# Side-chain replacements in a minibinder against a Zn-ribbon OB-fold protein

A binding site built largely from β-strands poses a double chemical problem: exposed backbone groups need hydrogen-bond partners, while nonpolar side chains need cover from water. The target here is a Zn-ribbon domain-containing OB-fold protein from Roseobacteraceae, and the binder has 78 residues. All structures and effects on binding described below come from computational prediction, not laboratory measurement.

Target sequence: MKRQVNLDYTLGAGWLTPWLDGLRDGKAVASTCTACDTAHFPPLRACPTCRQNTDGWRTLNGTAKVLFRTNGTDGDIAMVQFDGATNACITRADTLPEGTTRCALTTSTDDPPTPTLKAEPTP

Starting binder: SNHNYGGFFISRKSLREFIREMAKNPPEFMREMRKAGVSDEKFIEFLQQIKDHLDEEEEEEIELLQDIMEDVRKAMNQ

Computed backbone of the complex, before any changes:
Amino acid sequence: MKRQVNLDYTLGAGWLTPWLDGLRDGKAVASTCTACDTAHFPPLRACPTCRQNTDGWRTLNGTAKVLFRTNGTDGDIAMVQFDGATNACITRADTLPEGTTRCALTTSTDDPPTPTLKAEPTP
Amino acid sequence: SNHNYGGFFISRKSLREFIREMAKNPPEFMREMRKAGVSDEKFIEFLQQIKDHLDEEEEEEIELLQDIMEDVRKAMNQ
Repeated sequence: MKRQVNLDYTLGAGWLTPWLDGLRDGKAVASTCTACDTAHFPPLRACPTCRQNTDGWRTLNGTAKVLFRTNGTDGDIAMVQFDGATNACITRADTLPEGTTRCALTTSTDDPPTPTLKAEPTP
Repeated sequence: SNHNYGGFFISRKSLREFIREMAKNPPEFMREMRKAGVSDEKFIEFLQQIKDHLDEEEEEEIELLQDIMEDVRKAMNQ
């Protein structure tokens, strides 16, 4: 039964509040490690390089490259890396045209918000 | 616990499908990562981050990710 897909990001307190507020506004708010000069989107509580707790937030420009995309039975899935982030984000890709290699964060209307993608605007 | 933040934004079913797709042809997935400018070392970091978000009840998916990571490490040593 499918009762286990539920709650990883719905728990807890206000630590994720800047990120969730960013998603509602279409802003890529990333957690940062000042010591390593890295940013993480999705946010990470522990820096993967130095293992210290992340210590701040940075708004990235919101563009990303599509690293891998596949069809799932419930919709398309993409792994993307946001420009300025050192980690990857896996989210739904139904809003991206086939063959898209670059995308951008757009406003989430989900509750709770999730990373929502659109094709990168042309220059 | 290991799912309190920084999780995945798809269902567990879709995450399993994604992992299984990667496991079908790891060399092809590695080539796509390299084409996107992702080093093999960074790719292993991405795979480790996925694995760290899985629960003990997802042992099959953990094993698939471990196998992919081993394939990548072997390719790095060639």

Initially, binder Phe9 pairs its backbone with target Ile90, beside the binder's short strand. Three binder helices cover target residues including Leu67, Phe68, Ile77 and Met79. Each step modifies the best design so far.

## F8I/E32Q

F8I/E32Q leaves the design a stronger predicted binder, and both replacements are kept. In the binder's strand, Ile8 only grazes target Ile90, against which Phe8 packed. In helix 2, Gln32 retains a marginal contact with target Leu67 and also brushes Phe68. The pose shifts, and the contacts do not explain the gain, although β-branched isoleucine generally suits strands.

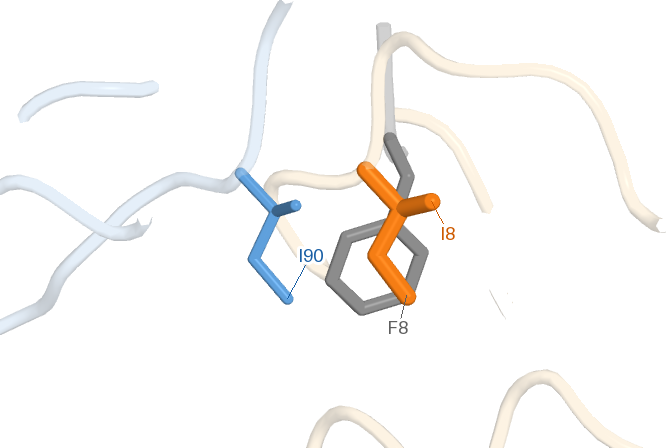
F8I beside target Ile90, with the old side chain gray, the new one orange and target residues blue. In every panel, a dashed line is a polar contact in that particular model; a bond that most other predictions lack is treated as absent in the text.

## Y5R/L15I

After Y5R/L15I, the binder shows about the same predicted affinity as the best design so far, which stands. Loop residue Tyr5 packed against target Trp15, Leu44 and Arg45, whereas Arg5 finds no lasting partner. In helix 1, Ile15 sits more closely against target Ile90 than Leu15 did, without net benefit.

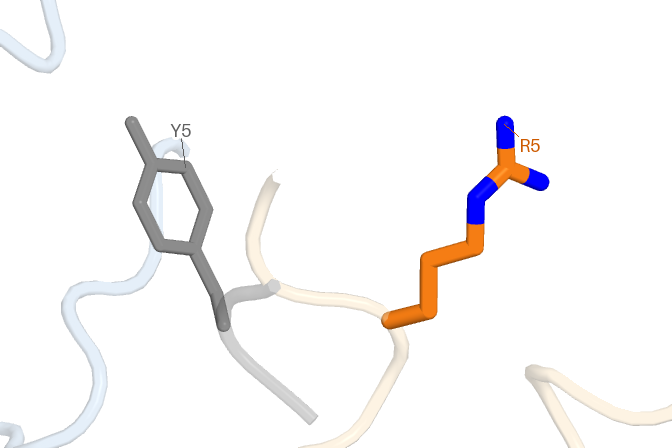
Y5R, with the old binder superimposed on the new pose and no target residue near enough to draw.

## L15N/F18Q/F29L/K42M

L15N/F18Q/F29L/K42M amounts to a large loss for predicted binding and is discarded. The variant cannot be placed reliably on the target. Previously, binder Phe18 in helix 1 covered target Phe68, Thr70, Ile77, Ala78, Met79 and Ile90. Binder Leu15 grazed target Ile90, Phe29 met target Phe68, and Lys42 hydrogen-bonded to the target Thr86 backbone. Polar glutamine on that mostly nonpolar patch is a plausible cause, though not an isolated one.

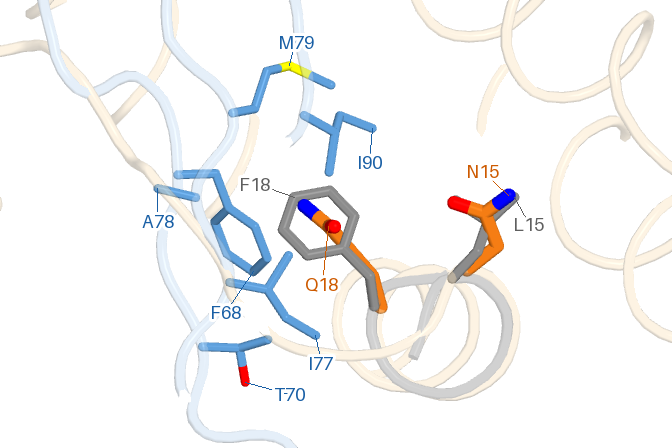
F18Q and L15N superimposed on the earlier pose, near target Phe68, Ile77, Met79 and Ile90.

## S1H/N2Y/F18M/M22F

With S1H/N2Y/F18M/M22F, the binder is expected to bind about as before, and the set is not kept. Binder Met18 keeps much of the ring's coverage but loses target Ala78 and Met79, while Phe22, like Met22, rests on target Phe68. At the binder's N-terminus, His1 gives up a backbone hydrogen bond to target Asp8, and Tyr2 gains packing against target Leu16 and Pro112. Position 18 appears to tolerate another nonpolar residue, at least in this combination.

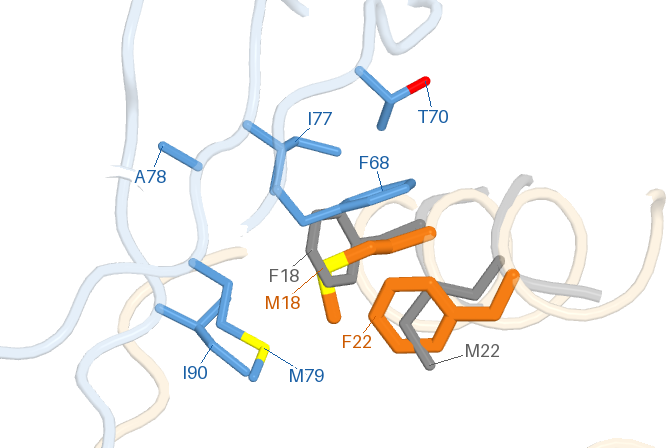
F18M and M22F near target Phe68, Thr70, Ile77, Met79 and Ile90.

## Y5R

Y5R alone leaves the predicted hold on the target essentially as it was, and is not adopted. Binder Arg5 again abandons the tyrosine's contacts with target Trp15, Leu44 and Arg45, suggesting that this packing contributes little.

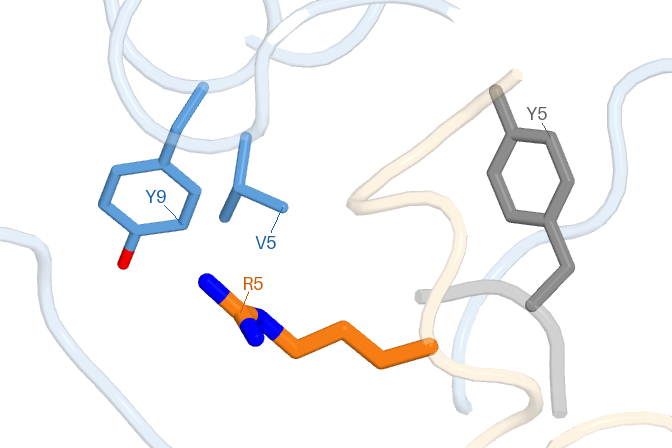
Y5R near target Val5 and Tyr9, with the old binder superimposed on the new pose.

## I10L

For I10L, predicted binding gets worse, so Ile10 stays. Either residue at this binder loop position contacts target Ile77, Ile90 and Thr91. However, binder Ser14 loses target Ile77, and binder Phe18 loses target Ala78. Moving the side-chain branch away from the backbone may unsettle the adjoining helix.

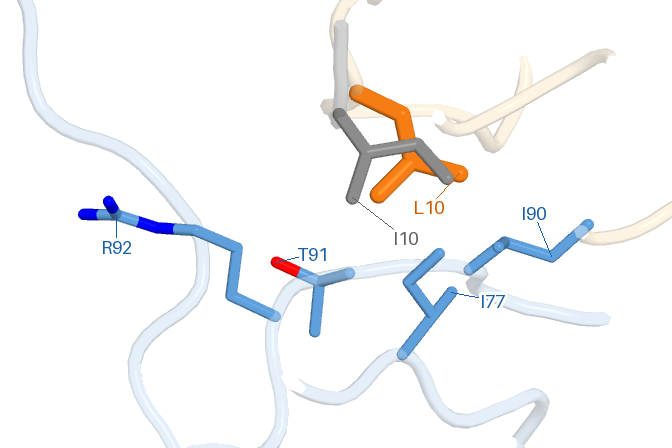
I10L among target Ile77, Ile90, Thr91 and Arg92.

## F29A

F29A yields a stronger predicted binder and is carried forward. In helix 2, Phe29 packed against target Phe68, which Ala29 only skims. Binder Ile10 regains target Arg92, while binder Phe18 loses target Ala78. The ring may have crowded the interface, so that removing it lets the binder settle better.

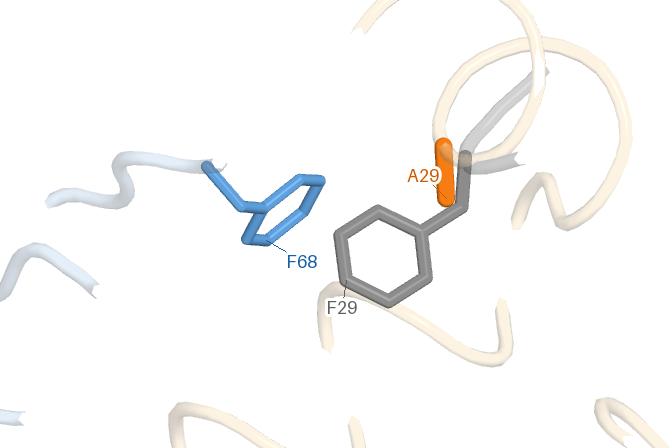
F29A beside target Phe68.

## G6V/F9L/I10V/S14Q

After G6V/F9L/I10V/S14Q, the binder shows a predicted gain in affinity, and all four are retained. Binder Val6 packs against target Met79, Cys89 and Ile90, where glycine made no lasting contact. Leu9 preserves the backbone pairing and most of the packing of Phe9. Val10 releases target Ile77, which Gln14 contacts as Ser14 did.

The pose shifts, and binder Tyr5 and Gly7 form backbone hydrogen bonds with target Ala88, while binder Lys42 loses its bond to target Thr86. Longer strand pairing and added nonpolar burial plausibly explain the gain, but no replacement can be credited individually.

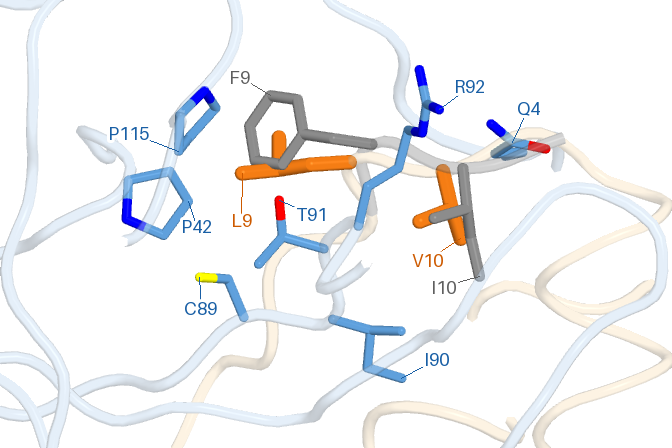
F9L and I10V near target Pro42, Cys89, Ile90, Thr91, Arg92 and Pro115.

## I8V/D55E

I8V/D55E is about neutral for predicted binding and is set aside. The shorter binder Val8 scarcely reaches target Ile90, against which Ile8 now packs, and binder Val6 loses target Cys89. Neither acid at binder loop position 55 engages the target. The lost packing seems dispensable.

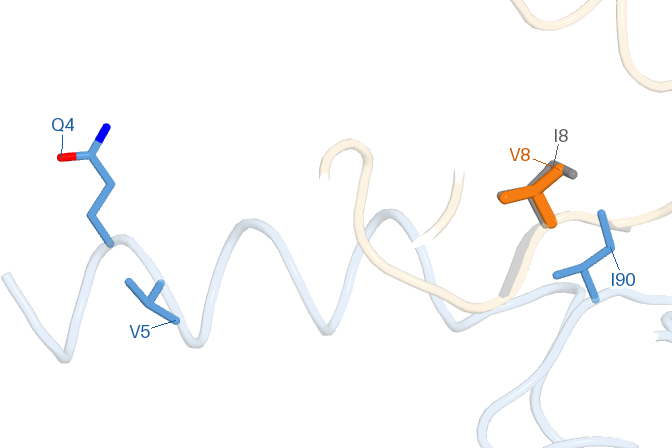
I8V near target Gln4, Val5 and Ile90.

## G7T/D55E

With G7T/D55E, the binder is predicted to bind much as before, and neither replacement is kept. Binder Thr7 maintains backbone pairing with target Ala88 and Ile90, adding packing against Pro42 and a hydrogen bond to Asn87. Meanwhile, binder Val6, Leu9 and Val10 lose target Cys89, Trp19 and Arg92, respectively. Binder Glu55 makes no lasting contact.

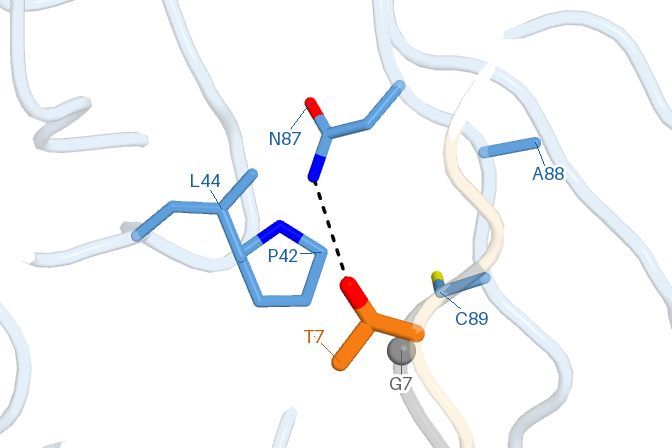
G7T near target Pro42, Leu44, Asn87, Ala88 and Cys89.

## G7T

G7T alone leaves the modelled hold about as it was and is not retained here. Binder Thr7 makes the same new contacts, and binder Leu9 and Val10 again lose target Trp19 and Arg92. These gains and losses may cancel.

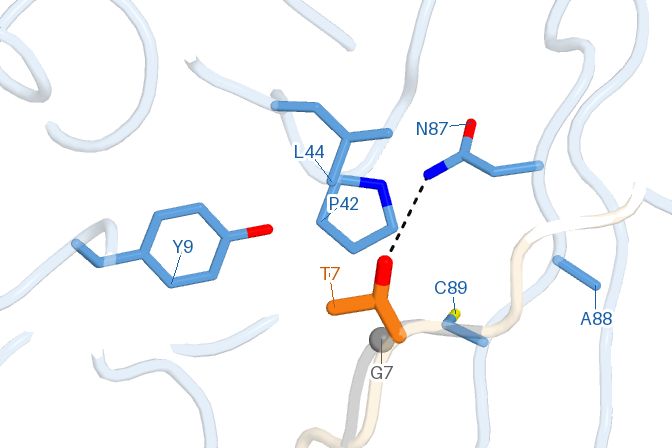
G7T near target Tyr9, Pro42, Asn87 and Ala88.

## Q32R/E57D

For Q32R/E57D, predicted binding worsens, and the pair is rejected. By this stage, binder Gln32 packs against target Phe68 and hydrogen-bonds to the Arg69 backbone. Arg32 keeps only the packing, and binder Ala36 loses target Leu67. Because neither residue at binder loop position 57 engages the target, the lost hydrogen bond, or positive charge near target Arg69, is the likelier cause.

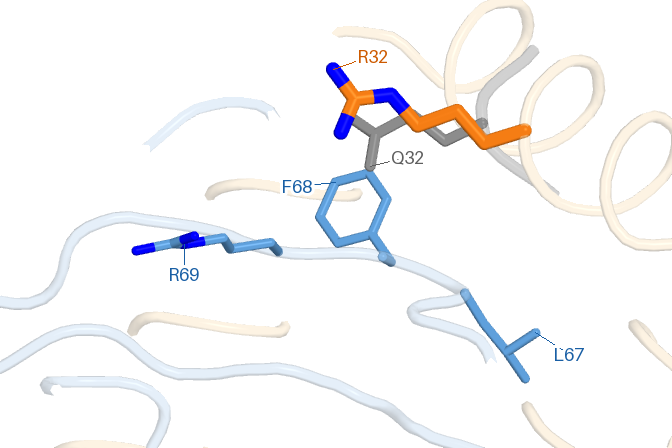
Q32R beside target Leu67, Phe68 and Arg69.

## S11Q

S11Q gives a weaker predicted binder and is dropped. Binder loop residue Ser11 had no lasting partner, whereas Gln11 packs against target Lys2 and hydrogen-bonds to its backbone. Binder Phe18, however, exchanges target Met79 for Thr70. A peripheral bond may be poor compensation for disturbed nonpolar packing at the center.

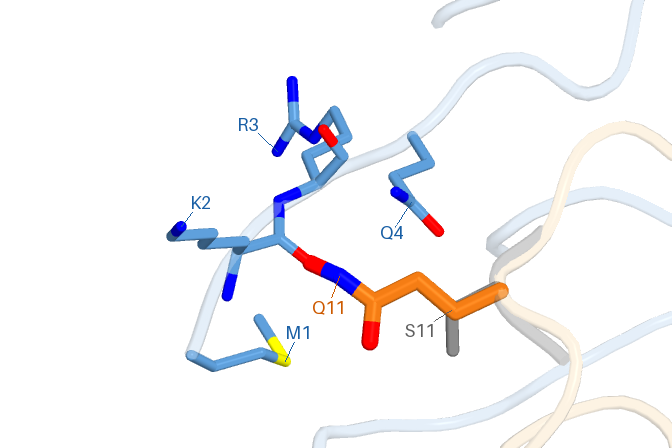
S11Q beside target Met1, Lys2, Arg3 and Gln4.

## G7L/V10H/K13T/A36I

After G7L/V10H/K13T/A36I, the binder shows a large predicted loss in affinity, and the set is discarded. No dependable pose emerges. The original binder residues supplied strand pairing (Gly7), packing against target Ile90, Thr91 and Arg92 (Val10), a salt bridge to target Asp74 (Lys13) and a backbone bond to target Lys65 (Ala36). Added bulk and lost charge could both matter, but cannot be separated.

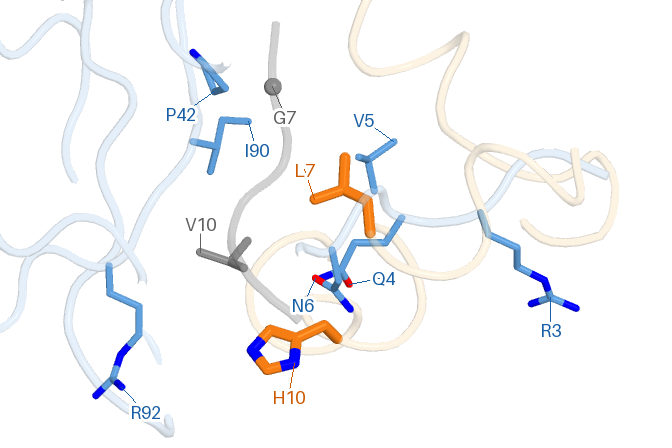
V10H and G7L superimposed on the earlier pose, near target Gln4, Pro42, Ile90 and Arg92.

## A29P/Q32N/M33K/L54V

A29P/Q32N/M33K/L54V represents a large loss for predicted binding and is not kept. Binder positions 29, 32 and 33 lose their contacts with target Leu67, Phe68 and Arg69, and Ala36 also detaches. Binder position 54 remains unengaged. Proline may distort helix 2, and charged lysine is a poor substitute for methionine against target Leu67, though neither is tested alone.

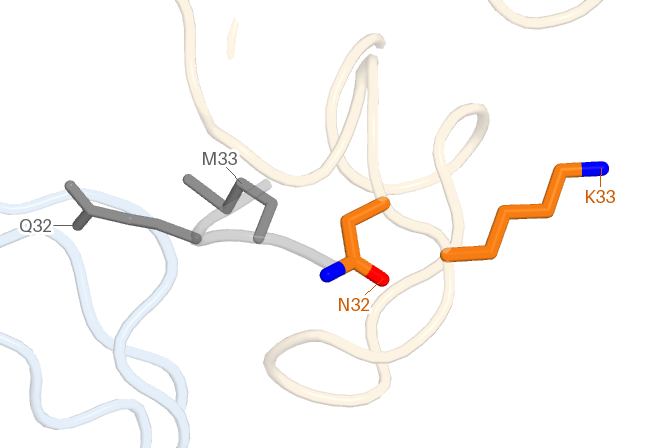
Q32N and M33K, with the old binder superimposed on the new pose and no target residue near enough to draw.

## Y5L/G7T/E21N/Q49S

With Y5L/G7T/E21N/Q49S, the binder is predicted to bind more readily, and all four are kept. In helix 1, Glu21 only packed against target Thr70, whereas Asn21 also hydrogen-bonds to it and to the target Asn71 backbone. Binder Leu5 retains pairing with target Ala88 but gives up Leu44, which binder Asn4 takes over. Thr7 adds packing against target Pro42, and binder position 49 stays unengaged. Since G7T alone was neutral, the Asn21 bonds are an attractive but unproven explanation.

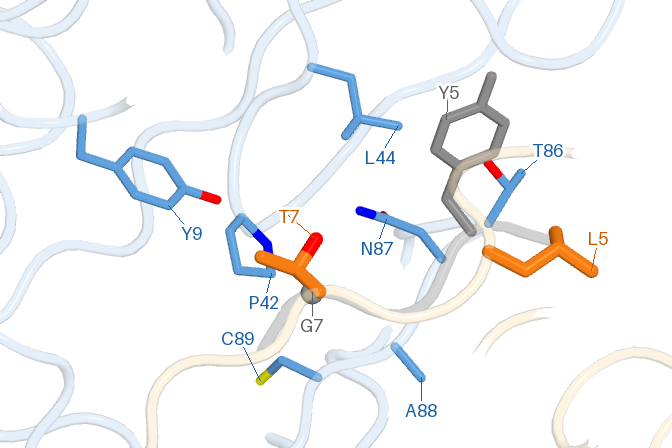
G7T and Y5L near target Pro42, Leu44, Asn87, Ala88 and Cys89.

## The resulting design

The best design overall carries Y5L/G6V/G7T/F8I/F9L/I10V/S14Q/E21N/F29A/E32Q/Q49S. Its interface is modelled with confidence, and its predicted binding is far better than that of the starting binder.

Final binder: SNHNLVTILVSRKQLREFIRNMAKNPPEAMRQMRKAGVSDEKFIEFLQSIKDHLDEEEEEEIELLQDIMEDVRKAMNQ

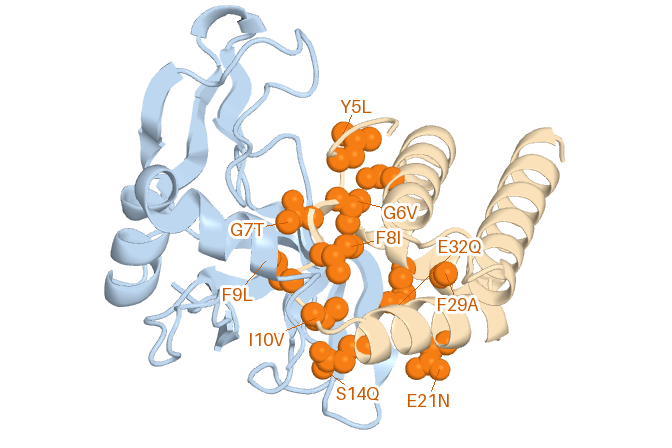
The final complex, with the target pale blue, the binder pale orange and side chains differing from the start as orange spheres.

## What the target asks of a binder

The predictions favor backbone pairing of binder positions 5, 7 and 9 with target Ala88 and Ile90, supported by aliphatic side chains at 6, 8, 9 and a β-branched one at 10. They favor a large nonpolar residue at binder position 18 over target Phe68, Ile77, Met79 and Ile90, with alanine rather than phenylalanine at 29. Binder Met33, Val38 and Phe46 cover target Leu67.

At the rim, the favored design pairs binder Lys13 with target Asp74, Glu17 with target Thr73, Asn21 with target Thr70 and Asn71, and Gln32 with the target Arg69 backbone.

The predictions disfavor leucine at binder position 10 and glutamine at 11. Combined replacements also caution against polarity at 18, positive charge at 32 or 33, proline in helix 2, and added bulk at 7, 10 and 36 together. Extra contacts alone are an unreliable guide to predicted affinity.